# Tuning a nanobody against an RGS domain

The target is an RGS domain-containing protein: SGRAGADEVLAWGRSFERLVRSPTGRAHFRHFLRGEFSEDNLLFWLACEELRAGTDDTSLPERMRTIYEEYISILSPREVSLDSRAREAINEGMEEPGVGTFDEAQQQIYMLMQRDSYPRFLASEHYRSLLQGAPDKSTAAVSQDSRPVNPRRR

The starting binder is a nanobody: EVQLVESGGGLVQAGGSLRLSCAASGFSISNLINTWYRQAPGKEREWVAAIYGDGSTNYADSVKGRFTISRDNSKNTVYLQMNSLKPEDTAVYYCNVFDVLSDGSFYDYWGQGTQVTVSS

Predicted complex (target, then binder):
């Protein structure tokens, strides 16, 4: 089908991991998070996943600097909320770059979303509408020809 | 060409009403998530109301009972009826359309905004 099926949408309700590992699920969750001013939590988590998946050690310090400036710096409009211990660990890791520098912060943000935002997503009209509109209940085609390839558009 | 064009903003006294329109062209708004946001000077853009693919709606607590979001598929337009307006509702109002494809790519279109000013 062209959209997530009913079984997949139900699986998101049973597992936060299934939600955030699903490209379709992430997009819906990201949209929900905008209403809570917490979209950047998910984007930071994803940036850390992408950092870990990278294989080019020569670009690692630059990629880490980009994450830091966007999500960690107190001057960033996209700063995520971290405790002082996690911030100290990142600052120390920035002096001796390593792929694991953001791991503790990433885990804190994952757990925050799972504990806080995720239950609210499951209770939301957003999630309920997905369950009712899953393609096996409605097969009407929605043809939208000019969709951008880049998932981020502002 | 994909466009969202907001209209209907203006100056109104507290207690008054306005109806905002968001006309879409280049794609169909049927079964999509349509959202209104607003942004006051010096503040973050704030989610206001949404209408989902199945027609269900949701509202921010600050506007619940005063604002109504609706959609007219035949005119490819989303509306925000704003009643009992307060000075705190003063902002630029933005229309957003969101859709997710099966491969995880998505569309996230924004209009240019329409100014609403509520005088005391």
């Amino acid at each position: 089908s062209g959209r997530a099926g009913a079984d997949e949408v139900l699986a998101w309700g049973r597992s936060f991991e299934r939600l955030v590992r699903s490209p379709t699920g992430r997009a819906h969750f990201r949209h929900f998070l905008r209403g809570e001013f917490s979209e950047d939590n998910l984007l930071f988590w994803l940036a850390c996943e992408e950092l870990r998946a990278g294989t080019d050690d020569t670009s690692l310090p630059e990629r880490m600097r980009t994450i830091y400036e966007e999500y960690i710096s107190i001057l960033s409009p996209r700063e995520v909320s971290l405790d002082s211990r996690a911030r100290e660990a990142i600052n120390e890791g920035m002096e001796e770059p390593g792929v694991g520098t953001f791991d503790e912060a990433q885990q804190q943000i994952y757990m925050l979303m799972q504990r806080d935002s995720y239950p609210r997503f499951l209770a939301s009209e957003h999630y309920r509408s997905l369950l009712q509109g899953a393609p096996d209940k409605s097969t009407a085609a929605v043809s939208q020809d000019s969709r951008p390839v880049n998932p981020r558009r502002r | 060409e994909v466009q969202l064009v907001e209209s209907g903003g203006g100056l109104v006294q507290a207690g008054g009403s306005l109806r905002l329109s968001c006309a879409a062209s280049g794609f169909s708004i049927s079964n999509l998530i349509n959202t209104w946001y607003r942004q006051a000077p010096g503040k973050e853009r704030e989610w206001v109301a949404a209408i989902y693919g199945d027609g269900s709606t949701n509202y921010a607590d600050s506007v619940k009972g005063r604002f109504t979001i609706s959609r007219d598929n035949s005119k490819n337009t989303v509306y925000l009826q704003m009643n009992s307006l307060k000075p705190e509702d003063t902002a630029v109002y933005y229309c957003n359309v969101f859709d997710v494809l099966s491969d995880g790519s998505f569309y996230d279109y924004w209009g240019q905004g329409t100014q609403v000013t509520v005088s005391s």

In the starting model, the nanobody's CDR3 lies against target Thr24, Ala27, His28 and His31 and reaches both ends of the target chain. CDR2 covers target Glu125, His126 and Ser129, while the framework meets Gly35 and Phe37. Numbering is sequential along each chain.

Each trial makes a substitution in the best design so far, called the parent. All structures and outcomes here come from computation, with nothing measured at the bench.

Trial 1. N58L, in CDR2, sharply reduces predicted binding. The parent's Asn58 rests against target Glu125, whereas the variant cannot be placed reliably on the target. Leucine is similar in size but cannot hydrogen bond, which may make it a poor neighbour for a charged carboxylate.

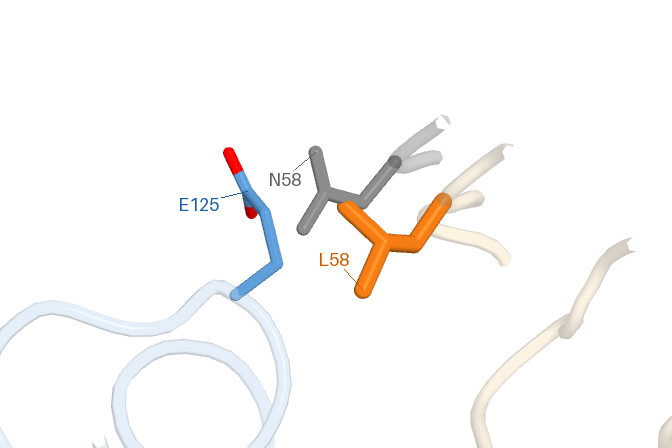
N58L beside target Glu125, with the old side chain in gray, the new one in orange and the target in blue. In every panel, a dashed line is a polar contact in that particular model; some don't hold up in repeat predictions, and the text doesn't count them.

Trial 2. Y107F, in CDR3, is predicted to be very damaging. Binder Tyr107 lies against target Arg147, and with phenylalanine no convincing complex forms. Only the hydroxyl is removed, so the ring's polar tip seems to matter, although no specific hydrogen bond accounts for this.

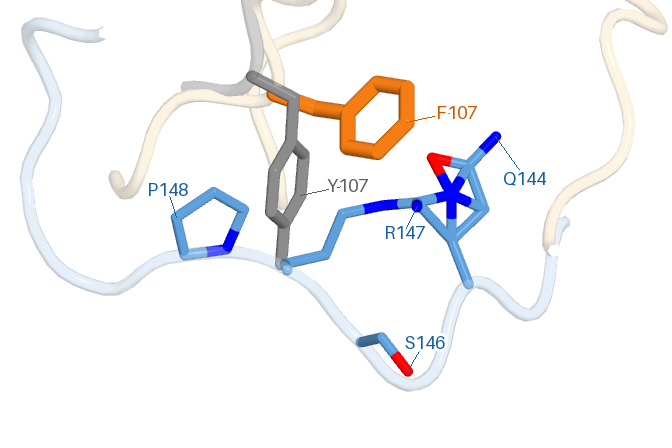
Y107F overlaid on the parent's pose, with target Gln144, Ser146, Arg147 and Pro148.

Trial 3. With S102N in CDR3, the nanobody is predicted to bind far worse. Ser102 nestles against target Gly2 and hydrogen bonds to its backbone, while its own backbone bonds to target Gly2 and Thr24. Asparagine leaves the binding position uncertain, perhaps because it is too large for such a close approach.

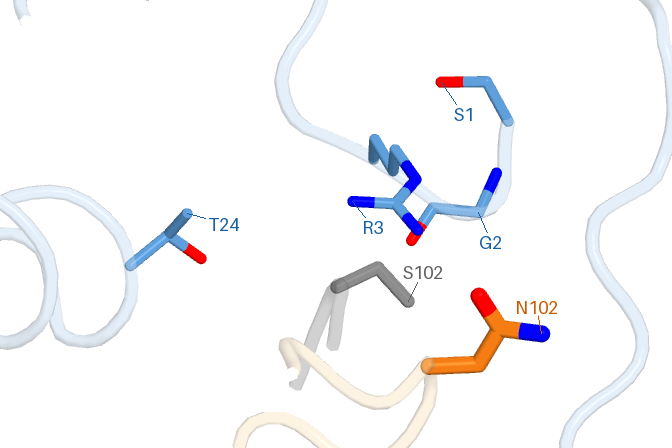
S102N overlaid on the parent's pose, with target Ser1, Gly2, Arg3 and Thr24.

Trial 4. Predicted binding is greatly reduced by D99S in CDR3. Binder Asp99 forms a salt bridge with target Arg3, and the serine variant finds no dependable fit. Losing the negative charge opposite that arginine is the likely cause.

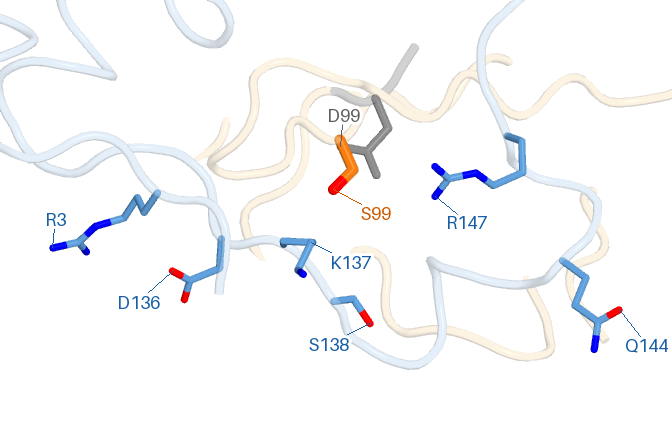
D99S among target residues including Arg3, Gln144 and Arg147.

Trial 5. S56T, in CDR2, is predicted to be highly damaging. Ser56 only grazes target Glu125 and Ser129, yet with threonine the complex is no longer well defined. The added methyl group might crowd the site or bend the loop, but such light contacts do not explain so large a loss.

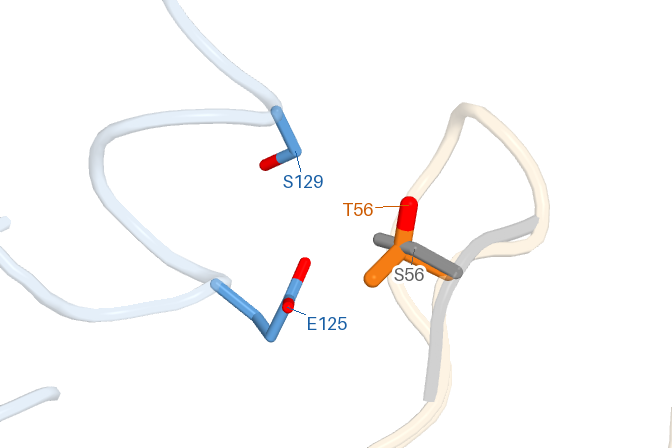
S56T superimposed on the parent's pose, near target Glu125 and Ser129.

Trial 6. The CDR3 substitution V100Q strongly reduces predicted binding. Valine sits against target Thr24, Ala27 and His28, while glutamine yields no trustworthy placement. This patch probably suits a compact, nonpolar side chain better than a long, polar one.

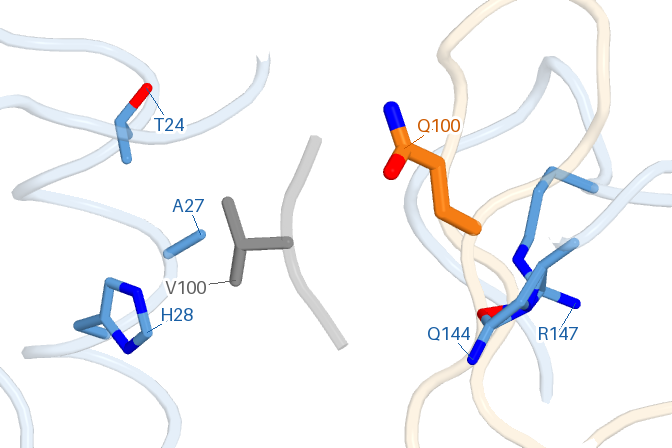
V100Q overlaid on the parent's pose, with target residues including Thr24, Ala27 and His28.

Trial 7. The D99L variant, in CDR3, is predicted to bind much worse. Leucine cannot keep the salt bridge to target Arg3, and no clear binding mode emerges. With both a small polar and a larger hydrophobic replacement failing, charge looks like the important property of Asp99.

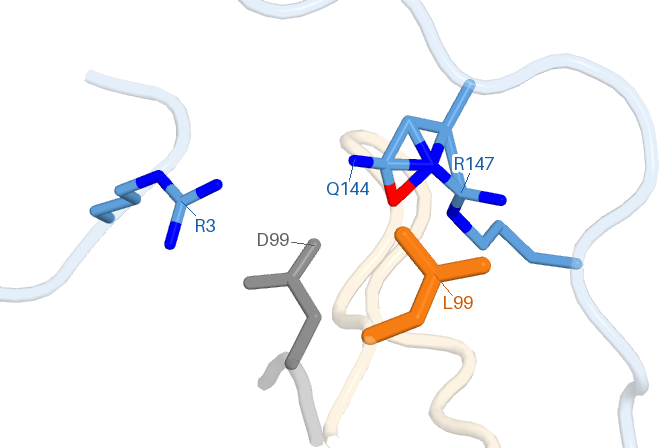
D99L superimposed on the parent's pose, with target Arg3, Gln144 and Arg147.

Trial 8. D54Y, in CDR2, improves predicted binding and is carried forward. Asp54 touches target Ser129, whereas tyrosine reaches Gln132 and Gly133. Its broad ring plausibly covers surface that the short aspartate cannot. Elsewhere, binder Tyr107 gains contact with target Pro151, and binder Ser102 loses its packing against target Gly2.

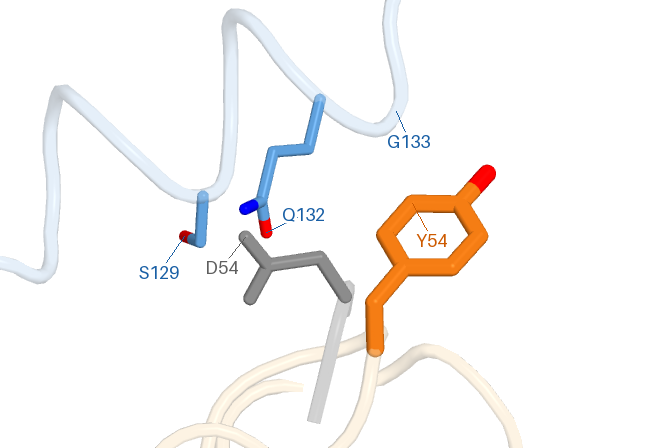
D54Y with target Ser129, Gln132 and Gly133.

Trial 9. L101H, in CDR3, leaves predicted binding essentially unchanged, so the D54Y parent stays. Leu101 brushes the target's N-terminus, Thr24 and Arg147, while His101 makes a backbone hydrogen bond to Thr24 in a shifted pose. Binder Ser102 regains packing against target Gly2 but loses a hydrogen bond to it, and binder Phe106 and Tyr107 release target Arg153 and Pro151, respectively. The gains and losses appear to cancel.

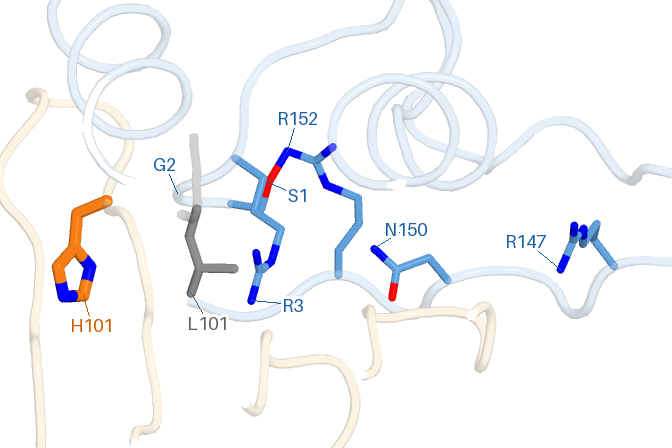
L101H among target residues including Ser1, Gly2, Arg3 and Arg147.

Trial 10. F98S, in CDR3, is predicted to be severely damaging. The parent's Phe98 presses against target Ala27, His28 and His31, and the serine variant has no reliable docking position. Removing the ring probably leaves a gap, either at the interface or beneath the loop.

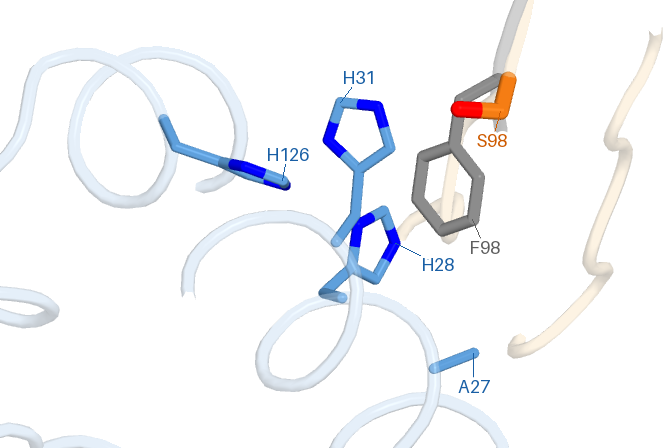
F98S overlaid on the parent's pose, with target Ala27, His28, His31 and His126.

Trial 11. L32R, in CDR1, is predicted to be highly advantageous and joins D54Y in the parent. Leu32 only skims target Arg3 and Arg147, and Arg32 has no consistent partner on the target. The pose shifts, separating binder Glu46 from target Phe37, Phe106 from target Arg153, and Tyr107 from target Pro151. These contacts do not explain the gain, which may be indirect.

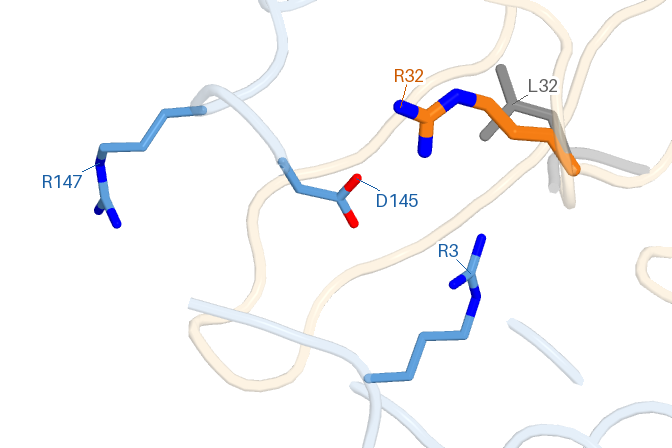
L32R with target Arg3, Asp145 and Arg147.

Trial 12. With F98L in CDR3, predicted binding is greatly reduced. In the new parent, Phe98 no longer holds a persistent target contact, yet leucine leaves the complex unresolved. Hydrophobicity alone seems insufficient, and the ring may help to shape the loop.

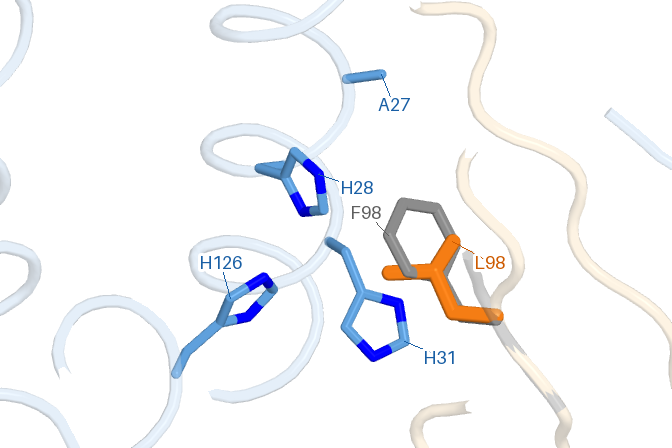
F98L superimposed on the parent's pose, near target Ala27, His28, His31 and His126.

Trial 13. The S105W variant, in CDR3, is predicted to bind far worse. Ser105 has no regular target partner, while tryptophan leans on target Pro148 and the pose moves. Accommodating the bulky ring may cost more than the new contact returns.

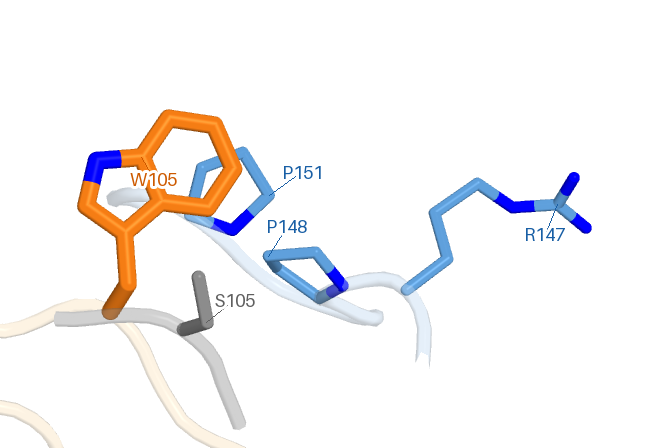
S105W with target Arg147, Pro148 and Pro151.

Trial 14. F98V, in CDR3, is predicted to do heavy damage. Although the parent's Phe98 lacks a stable target contact, the valine variant cannot be docked with confidence. Serine, leucine and valine all fail here, suggesting a need for phenylalanine's size or flat aromatic shape.

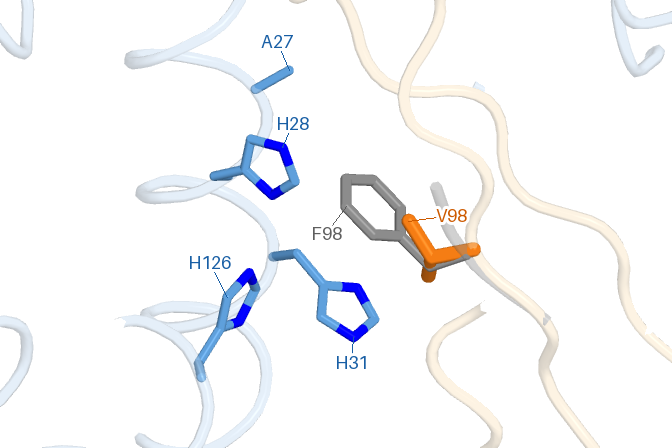
F98V laid onto the parent's pose, with target Ala27, His28, His31 and His126.

Trial 15. S56G, in CDR2, reduces predicted binding. Ser56 makes no lasting target contact in this parent, and glycine just reaches target Glu125. As the pose shifts, binder Tyr54 gains a hydrogen bond to target Glu125 and contact with Arg128, and binder Glu46 returns to target Phe37. These gains do not explain the decline. Since threonine also fares badly, serine may support a loop shape that both added flexibility and branching disturb.

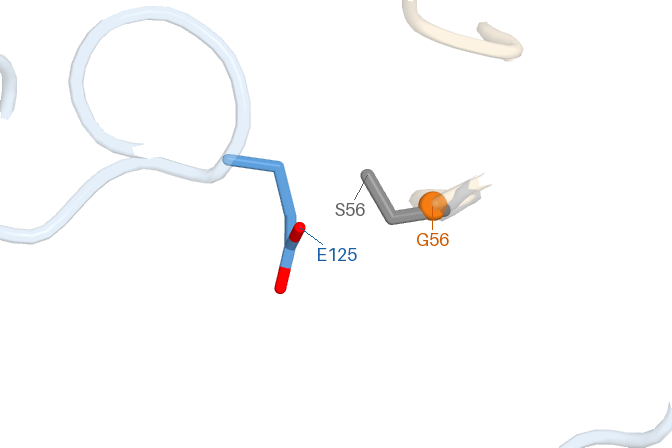
S56G beside target Glu125, with the parent laid onto the variant's pose.

Trial 16. Predicted binding is sharply reduced by Y52L in CDR2. Tyr52 lies against target Glu125, His126 and Ser129 in the starting design but has no consistent contact in this parent. Leucine gives no credible complex. The tyrosine may help to organise CDR2, though the contacts leave the reason open.

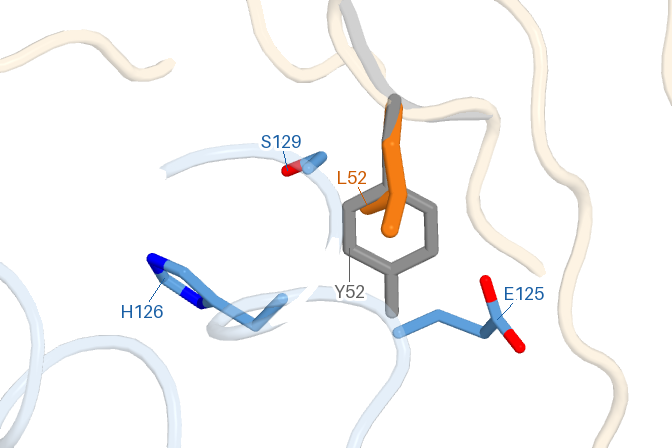
Y52L overlaid on the parent's pose, with target Glu125, His126 and Ser129.

The best design carries D54Y and L32R and is predicted to bind far better than the start: EVQLVESGGGLVQAGGSLRLSCAASGFSISNRINTWYRQAPGKEREWVAAIYGYGSTNYADSVKGRFTISRDNSKNTVYLQMNSLKPEDTAVYYCNVFDVLSDGSFYDYWGQGTQVTVSS

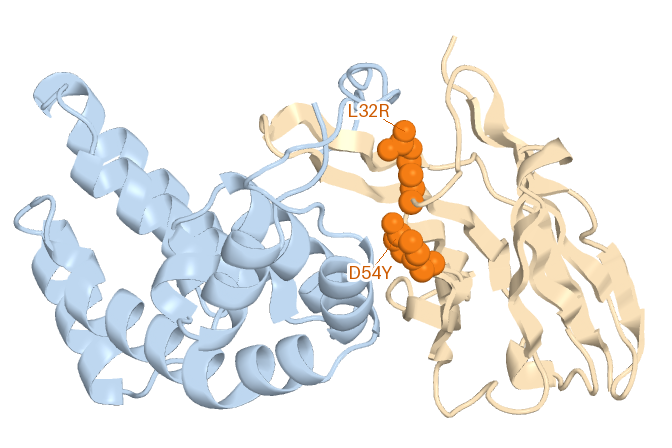
The final complex, with the target in pale blue, the binder in pale orange and the D54Y and L32R side chains as orange spheres.

The final interface is modelled with only moderate confidence, and persistent contact is confined to binder Tyr54 against Gln132 on a target helix. The pairings seen in earlier parents are therefore tentative.

For this target, the predictions favor a binder with tyrosine at 54 to reach that helix and arginine at 32, whose role is unexplained. In CDR3, they favor aromatic Phe98, negatively charged Asp99, compact nonpolar Val100, small Ser102 and Tyr107 with its hydroxyl, while position 101 tolerates histidine. In CDR2, they favor keeping aromatic Tyr52 and polar Ser56 and Asn58. They argue against trading the rings at 52 and 98 for smaller side chains, removing the charge at 99, adding bulk at 102 or 105, and either enlarging or trimming the serine at 56.